Mutating a nanobody against Spiroplasma thioredoxin

The target is thioredoxin from Spiroplasma: MHNESKIKHINSITEVDQLLNSGKITVIDFSAEWCGPCKMLGPRFEKVANDTKHNNINFIKIDVDSAKELANKYEIQSIPTLIYFNKKGKEVKKTFGLVAEKDINNIIEEIEKEK

The starting nanobody, numbered sequentially along its chain: EVQLVESGGGLVQPGGSLRLSCAASGFSDLRRSVIHWVRRAPGKGEELVARILVFLGRTYYADSVKGRFTISADISKNTAYLQMNSLRVEDTAVYYCARRNVELGSPGDLNGRLHWGQGTLVTVSS

Modelled complex:
Amino acid sequence: MHNESKIKHINSITEVDQLLNSGKITVIDFSAEWCGPCKMLGPRFEKVANDTKHNNINFIKIDVDSAKELANKYEIQSIPTLIYFNKKGKEVKKTFGLVAEKDINNIIEEIEKEK
Amino acid sequence: EVQLVESGGGLVQPGGSLRLSCAASGFSDLRRSVIHWVRRAPGKGEELVARILVFLGRTYYADSVKGRFTISADISKNTAYLQMNSLRVEDTAVYYCARRNVELGSPGDLNGRLHWGQGTLVTVSS
Repeated sequence: MHNESKIKHINSITEVDQLLNSGKITVIDFSAEWCGPCKMLGPRFEKVANDTKHNNINFIKIDVDSAKELANKYEIQSIPTLIYFNKKGKEVKKTFGLVAEKDINNIIEEIEKEK
Repeated sequence: EVQLVESGGGLVQPGGSLRLSCAASGFSDLRRSVIHWVRRAPGKGEELVARILVFLGRTYYADSVKGRFTISADISKNTAYLQMNSLRVEDTAVYYCARRNVELGSPGDLNGRLHWGQGTLVTVSS
């Protein structure tokens, strides 16, 4: 049963800012529908987002074609890019290209230890 | 296979203008491209002149050309351009077009993943 995705699809700077100020860790996936590696990352990101140990984490997906202002704000230079924010809304990590679920989980765990 | 062919170089007087073209051939999709214009003057190293992330339309310029040069891309023609205005003798160089695929994993390495064209000579002289 995977009817309810924990991933928020956002194209608004205001909405991203609100989530970054929510006191939760936030992970943002910058992607596009024409991007092959993005299509491979999507299911991995979904699995991580739906893991119950991550219930208190914001998972955001941003389509760079519909949200160019967001891609520009975060200085995206390649896709897919994952950006990790701590509970204070500060960017602490970026990864580029296709990554494994384990890598995403490990980065989140590192952030949880500090914040 | 992506191939890049530069054109539009030539001899021009100081204060003049030139428009360089970088035509992509093969199966390239400029939307997936980060296009660079890099120049090499005789006896000097290479200088990144301008860059465009085509999928976003975001541009960067070297301070030495800011306000005088404009990079652009026409996806329908699969061609990128460098409009060079107010040319100076110091702009004399071979100009190269170079491409990075936006889907590569490390965008900060401008030299590690670039596909280069053959270059076109620009000479600015009285």

All structures are predicted, and the effect of each mutation is inferred from the computed interface rather than measured.

1. With R32W, in the binder's CDR1, the modelled interface deteriorates. The arginine lies against target W34 and hydrogen-bonds to its backbone, while tryptophan keeps only the packing. Among other shifts, binder R31 also leaves W34. A rigid ring may suit this spot less well than a flexible, positively charged chain. The starting design remains the template, the best design so far and the basis for the next step.

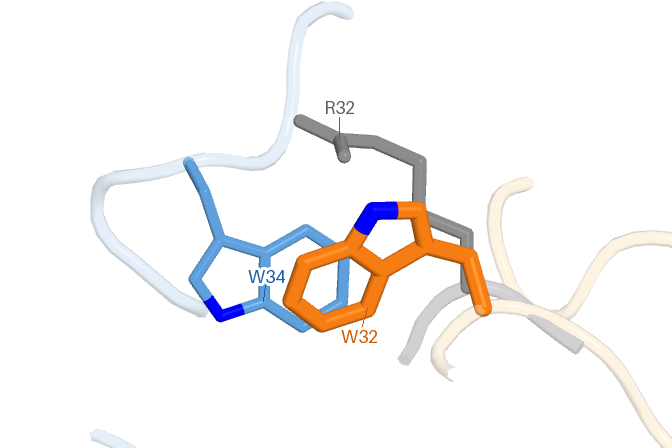
R32W beside target W34, with the old side chain in gray, the new one in orange and the target in blue. These views use one predicted model apiece and draw its polar contacts as dashes; the description keeps to bonds found in a majority of the models.

2. L56Y, in CDR2, ranks about the same as the template. Tyrosine retains leucine's contacts with K68 and A71 on a target helix, reaches N72 and hydrogen-bonds to the backbone of I76. Binder R58, however, trades its own bond to I76 for one to N72, so the contacts may be more rearranged than improved. Leucine stays.

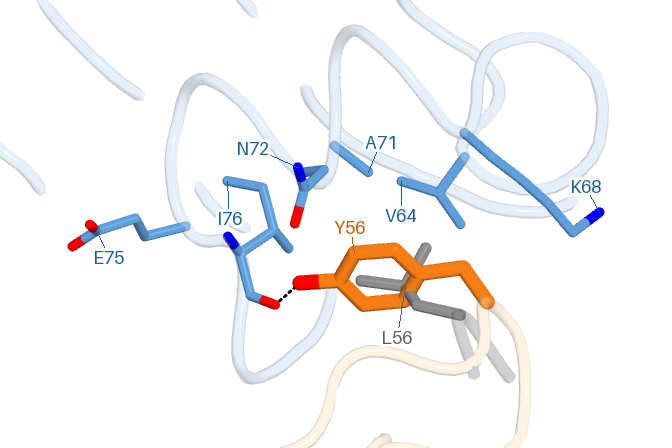
L56Y with target K68, A71, N72 and I76.

3. S106G, in CDR3, leaves the modelled interface essentially unchanged. Serine only grazes target F96, and so does glycine. The hydroxyl apparently contributes little here, and the mutation is not carried forward.

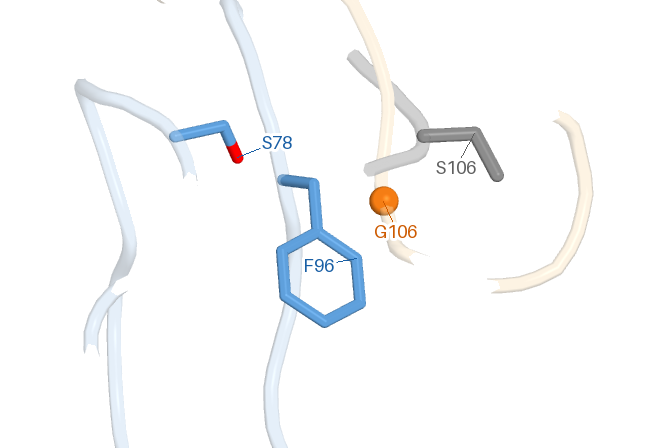
S106G near target S78 and F96.

4. After R31I, in CDR1, the ranking holds steady. Isoleucine rests against target W34 just as arginine does, which suggests that this contact relies on nonpolar surface more than on charge. The template keeps R31.

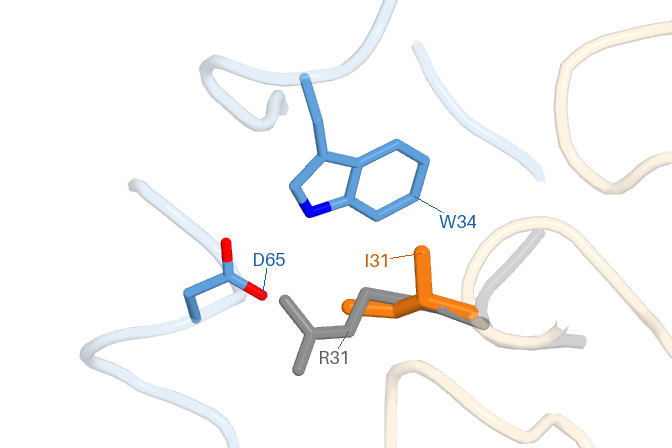
R31I with target W34 and D65.

5. L56D makes no appreciable difference to the ranking. The short aspartate gives up leucine's packing against target K68 and A71 and merely brushes K68. Other contacts shift, with binder E103 meeting target W34 and binder L104 meeting target S78, which may offset the loss. The template is retained.

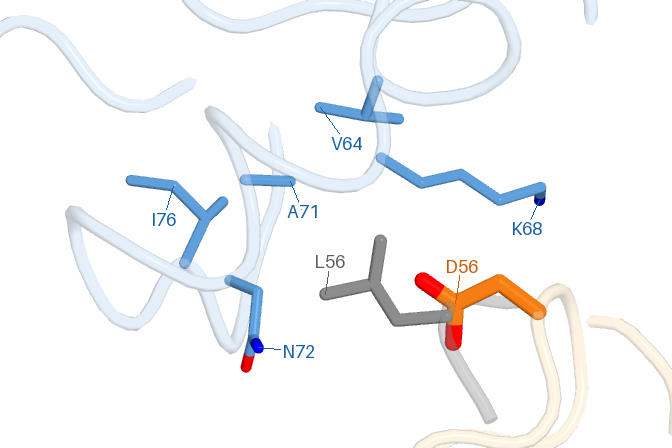
L56D with target V64, K68, A71, N72 and I76.

6. R32K ranks level with the template and is not adopted. Lysine still lies along target W34 but lacks the hydrogen bond to its backbone, while binder E103 gains a bond to target G36. Since tryptophan loses the same bond in step 1 and fares worse, shape or positive charge probably matters more than that bond alone.

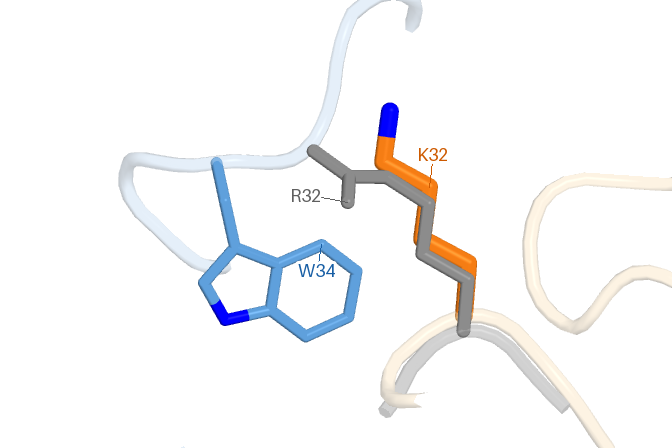
R32K next to target W34.

7. L104N, in CDR3, has little effect on the modelled interface. Both leucine and asparagine only skim target S78, and a new hydrogen bond from binder E103 to the backbone of target G36 brings no evident benefit. The template keeps its leucine.

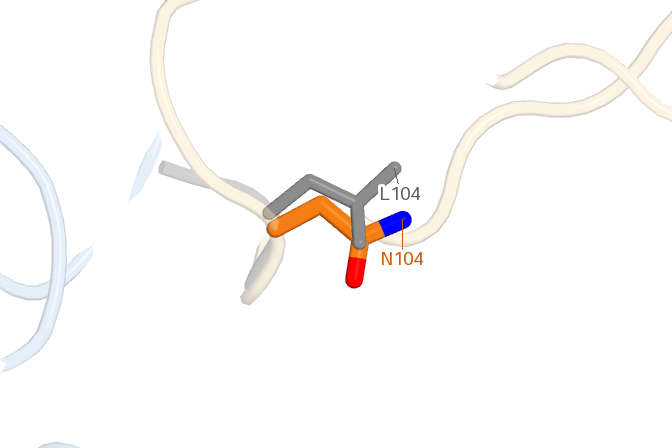
L104N, with no target residue near enough to be drawn.

8. L56E ranks far worse and is discarded. Whereas leucine sits against target K68 and A71, the glutamate variant cannot be placed reliably on the target, so there are no new contacts to read. Negative charge alone is an unlikely cause, because aspartate is tolerated. Glutamate's extra length might carry that charge somewhere less accommodating.

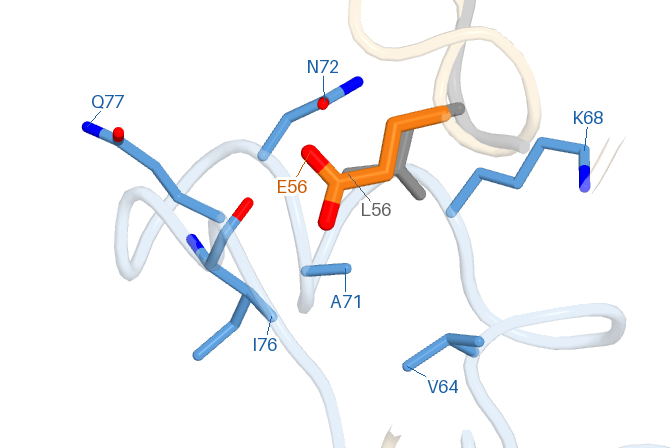
L56E laid onto the template's pose, with target K68, A71, N72 and I76.

9. With F55E, in CDR2, the modelled interface deteriorates sharply. Phenylalanine packs against target W34 and V64, and its backbone hydrogen-bonds to target K68. With glutamate, no dependable arrangement of the complex emerges. A carboxylate is costly to strip of water and is probably a poor partner for this hydrophobic patch. F55 stays.

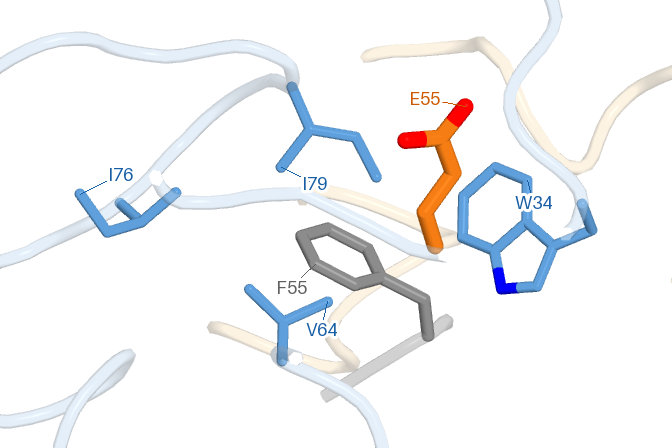
F55E with target W34, V64, I76 and I79.

10. L110P, in CDR3, ranks on a par with the template. Neither residue touches the target consistently. Elsewhere in the loop, binder E103 and L104 gain contacts while P107 loses target F96, to no net advantage, and the proline is not kept.

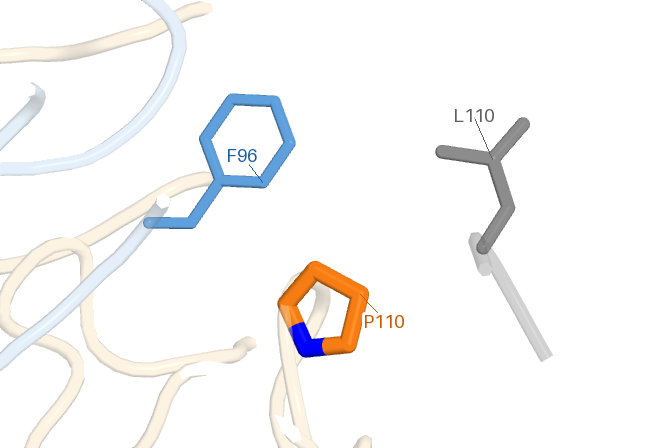
L110P near target F96, with the old binder laid onto the new pose.

11. With L53Y, in CDR2, the modelled interface improves. Tyrosine, like leucine, leans on target Q77, and its flat ring may cover the glutamine more fully. CDR3 also shifts: E103 meets target W34, and L104 meets target S78 and forms a backbone hydrogen bond with target I79, while P107 leaves target F96. The same shifts bring no gain in step 10, which points to the tyrosine itself. This variant becomes the template.

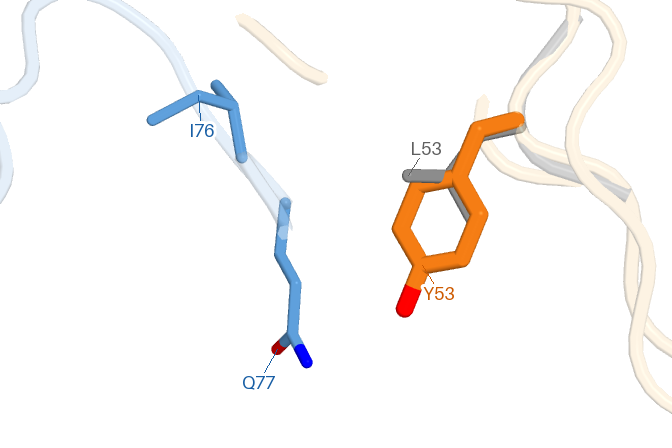
L53Y beside target I76 and Q77.

12. L56E, now made alongside Y53, again ranks far worse. In place of leucine's contacts with target K68 and A71 there is once more no trustworthy pose to interpret. The gain at position 53 does not rescue the glutamate, and the template stands.

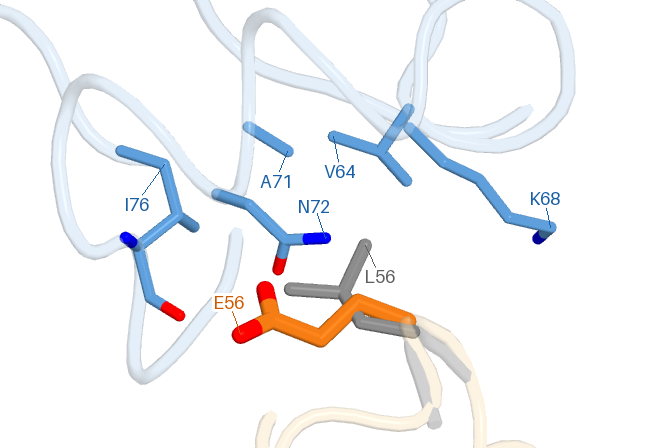
L56E laid onto the pose of the Y53 template, with target K68, A71, N72 and I76.

13. G105Y, in CDR3, ranks better. Glycine offers a backbone hydrogen bond to target L98, whereas tyrosine lies across G36, P37 and M40 at the start of a target helix. Binder E103 also gains a bond to the backbone of G36. Proline and methionine are good partners for an aromatic ring, so covering this nonpolar surface is the likely benefit. Y105 joins Y53 in the template.

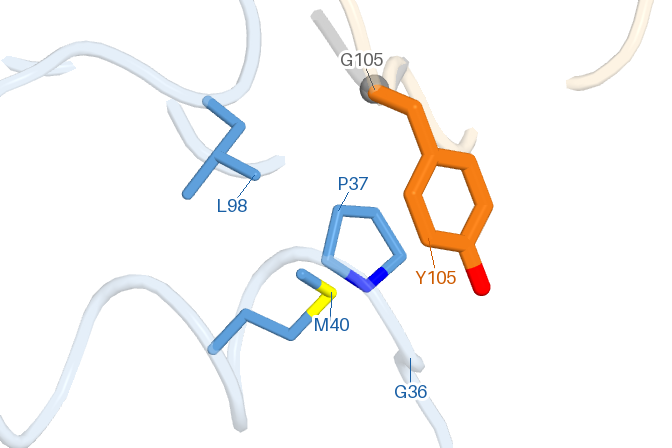
G105Y with target G36, P37, M40 and L98.

14. F55Y ranks worse and is dropped. The ring still contacts target W34 and V64, but the backbone hydrogen bond to target K68 disappears. The added hydroxyl may crowd the site or lack a polar partner. Together with step 9, this suggests that the patch prefers a wholly nonpolar side chain.

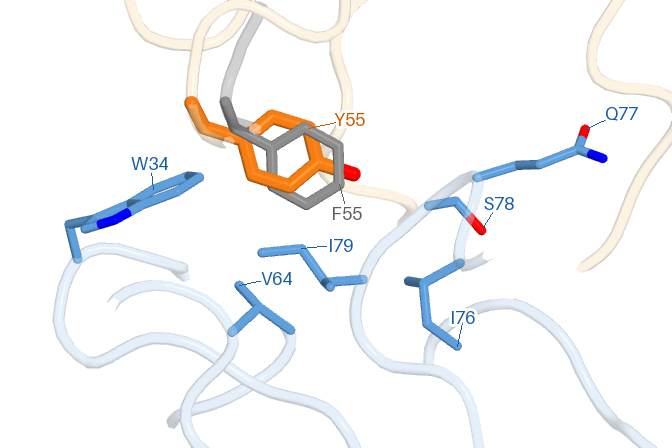
F55Y with target W34, V64 and I76 through I79.

15. R31F improves the modelled interface. Phenylalanine takes over arginine's packing against target W34. Farther away, binder R58 gains a hydrogen bond to the backbone of target A71, and binder L110 reaches target Q77. Isoleucine is neutral here on an earlier template, so ring-to-ring contact may offer more than hydrophobicity alone. F31 enters the template.

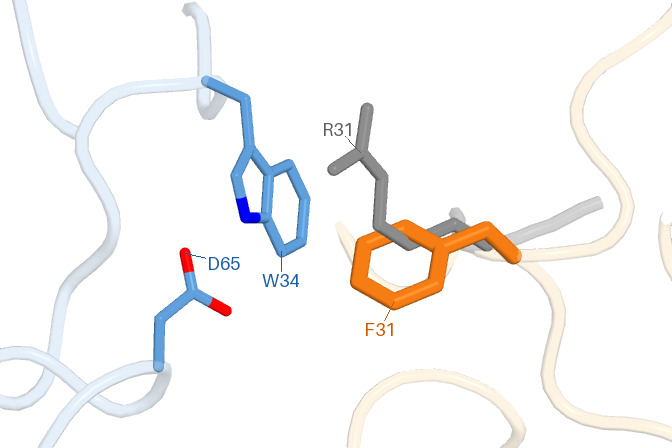
R31F with target W34 and D65.

16. With R32F the modelled interface deteriorates greatly. Phenylalanine touches target W34, but its side chain cannot donate arginine's hydrogen bond to the backbone. Both aromatics tried here rank worse while lysine is tolerated, consistent with a preference for a long, flexible cation. Neighbouring binder positions can thus share a target residue yet favor different chemistry. R32 stays.

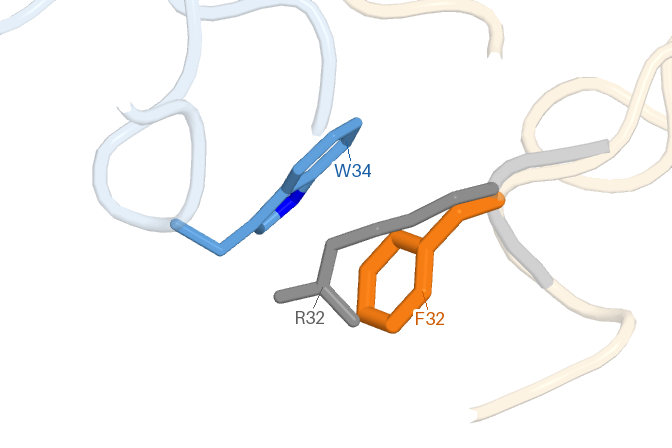
R32F next to target W34.

17. Y53L, which restores the starting residue, ranks far worse. Either side chain contacts target Q77, so the contacts do not account for the size of the drop. The reversal does agree with step 11 in favoring tyrosine, which remains in the template.

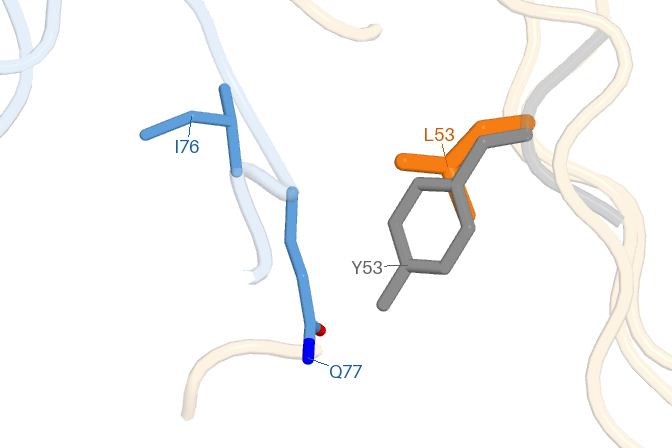
Y53L beside target I76 and Q77.

18. E103L, in CDR3, ranks worse. Leucine keeps the contacts with target W34, C35 and P37 and adds I79, but loses the hydrogen bond to the backbone of G36. Binder R32 also loses its bond to W34, and binder V102 its packing against I79. The extra nonpolar contact seems not to repay these losses, and E103 stays.

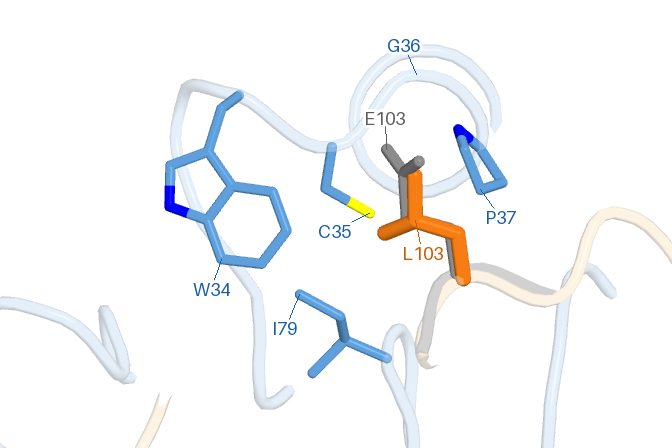
E103L with target W34, C35, G36, P37 and I79.

The best design overall is R31F+L53Y+G105Y, which ranks far better than the start and has a confidently predicted interface: EVQLVESGGGLVQPGGSLRLSCAASGFSDLFRSVIHWVRRAPGKGEELVARIYVFLGRTYYADSVKGRFTISADISKNTAYLQMNSLRVEDTAVYYCARRNVELYSPGDLNGRLHWGQGTLVTVSS

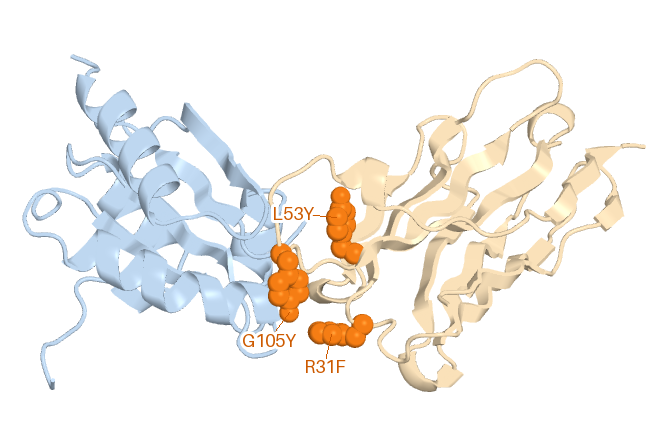
The final complex, with the target in pale blue, the binder in pale orange and the mutated side chains as orange spheres.

The predictions favor a binder that surrounds target W34, here with F31, R32, F55, V102 and E103. Within this group they prefer phenylalanine at 31 and 55, arginine or lysine at 32, and at 103 a glutamate, which both packs and hydrogen-bonds. They also favor tyrosine at binder position 53, against target Q77, and at 105, over target G36, P37 and M40.

Hydrogen bonds to the target's backbone complete the modelled interface. Binder R58 bonds to target A71 and I76, binder R100 to target Q77, binder V102 to target I79, and binder L104 to target I79 and L98. Of these binder positions only 104 is varied, so the needs of the others are untested. Binder position 56 accepts leucine, tyrosine or aspartate, and the single mutations at 104, 106 and 110 make little difference on the starting template.

The changes to avoid, according to the predictions, are glutamate at binder position 55 or 56, a hydroxyl on the ring at 55, an aromatic residue at 32, and leucine at 53 or 103.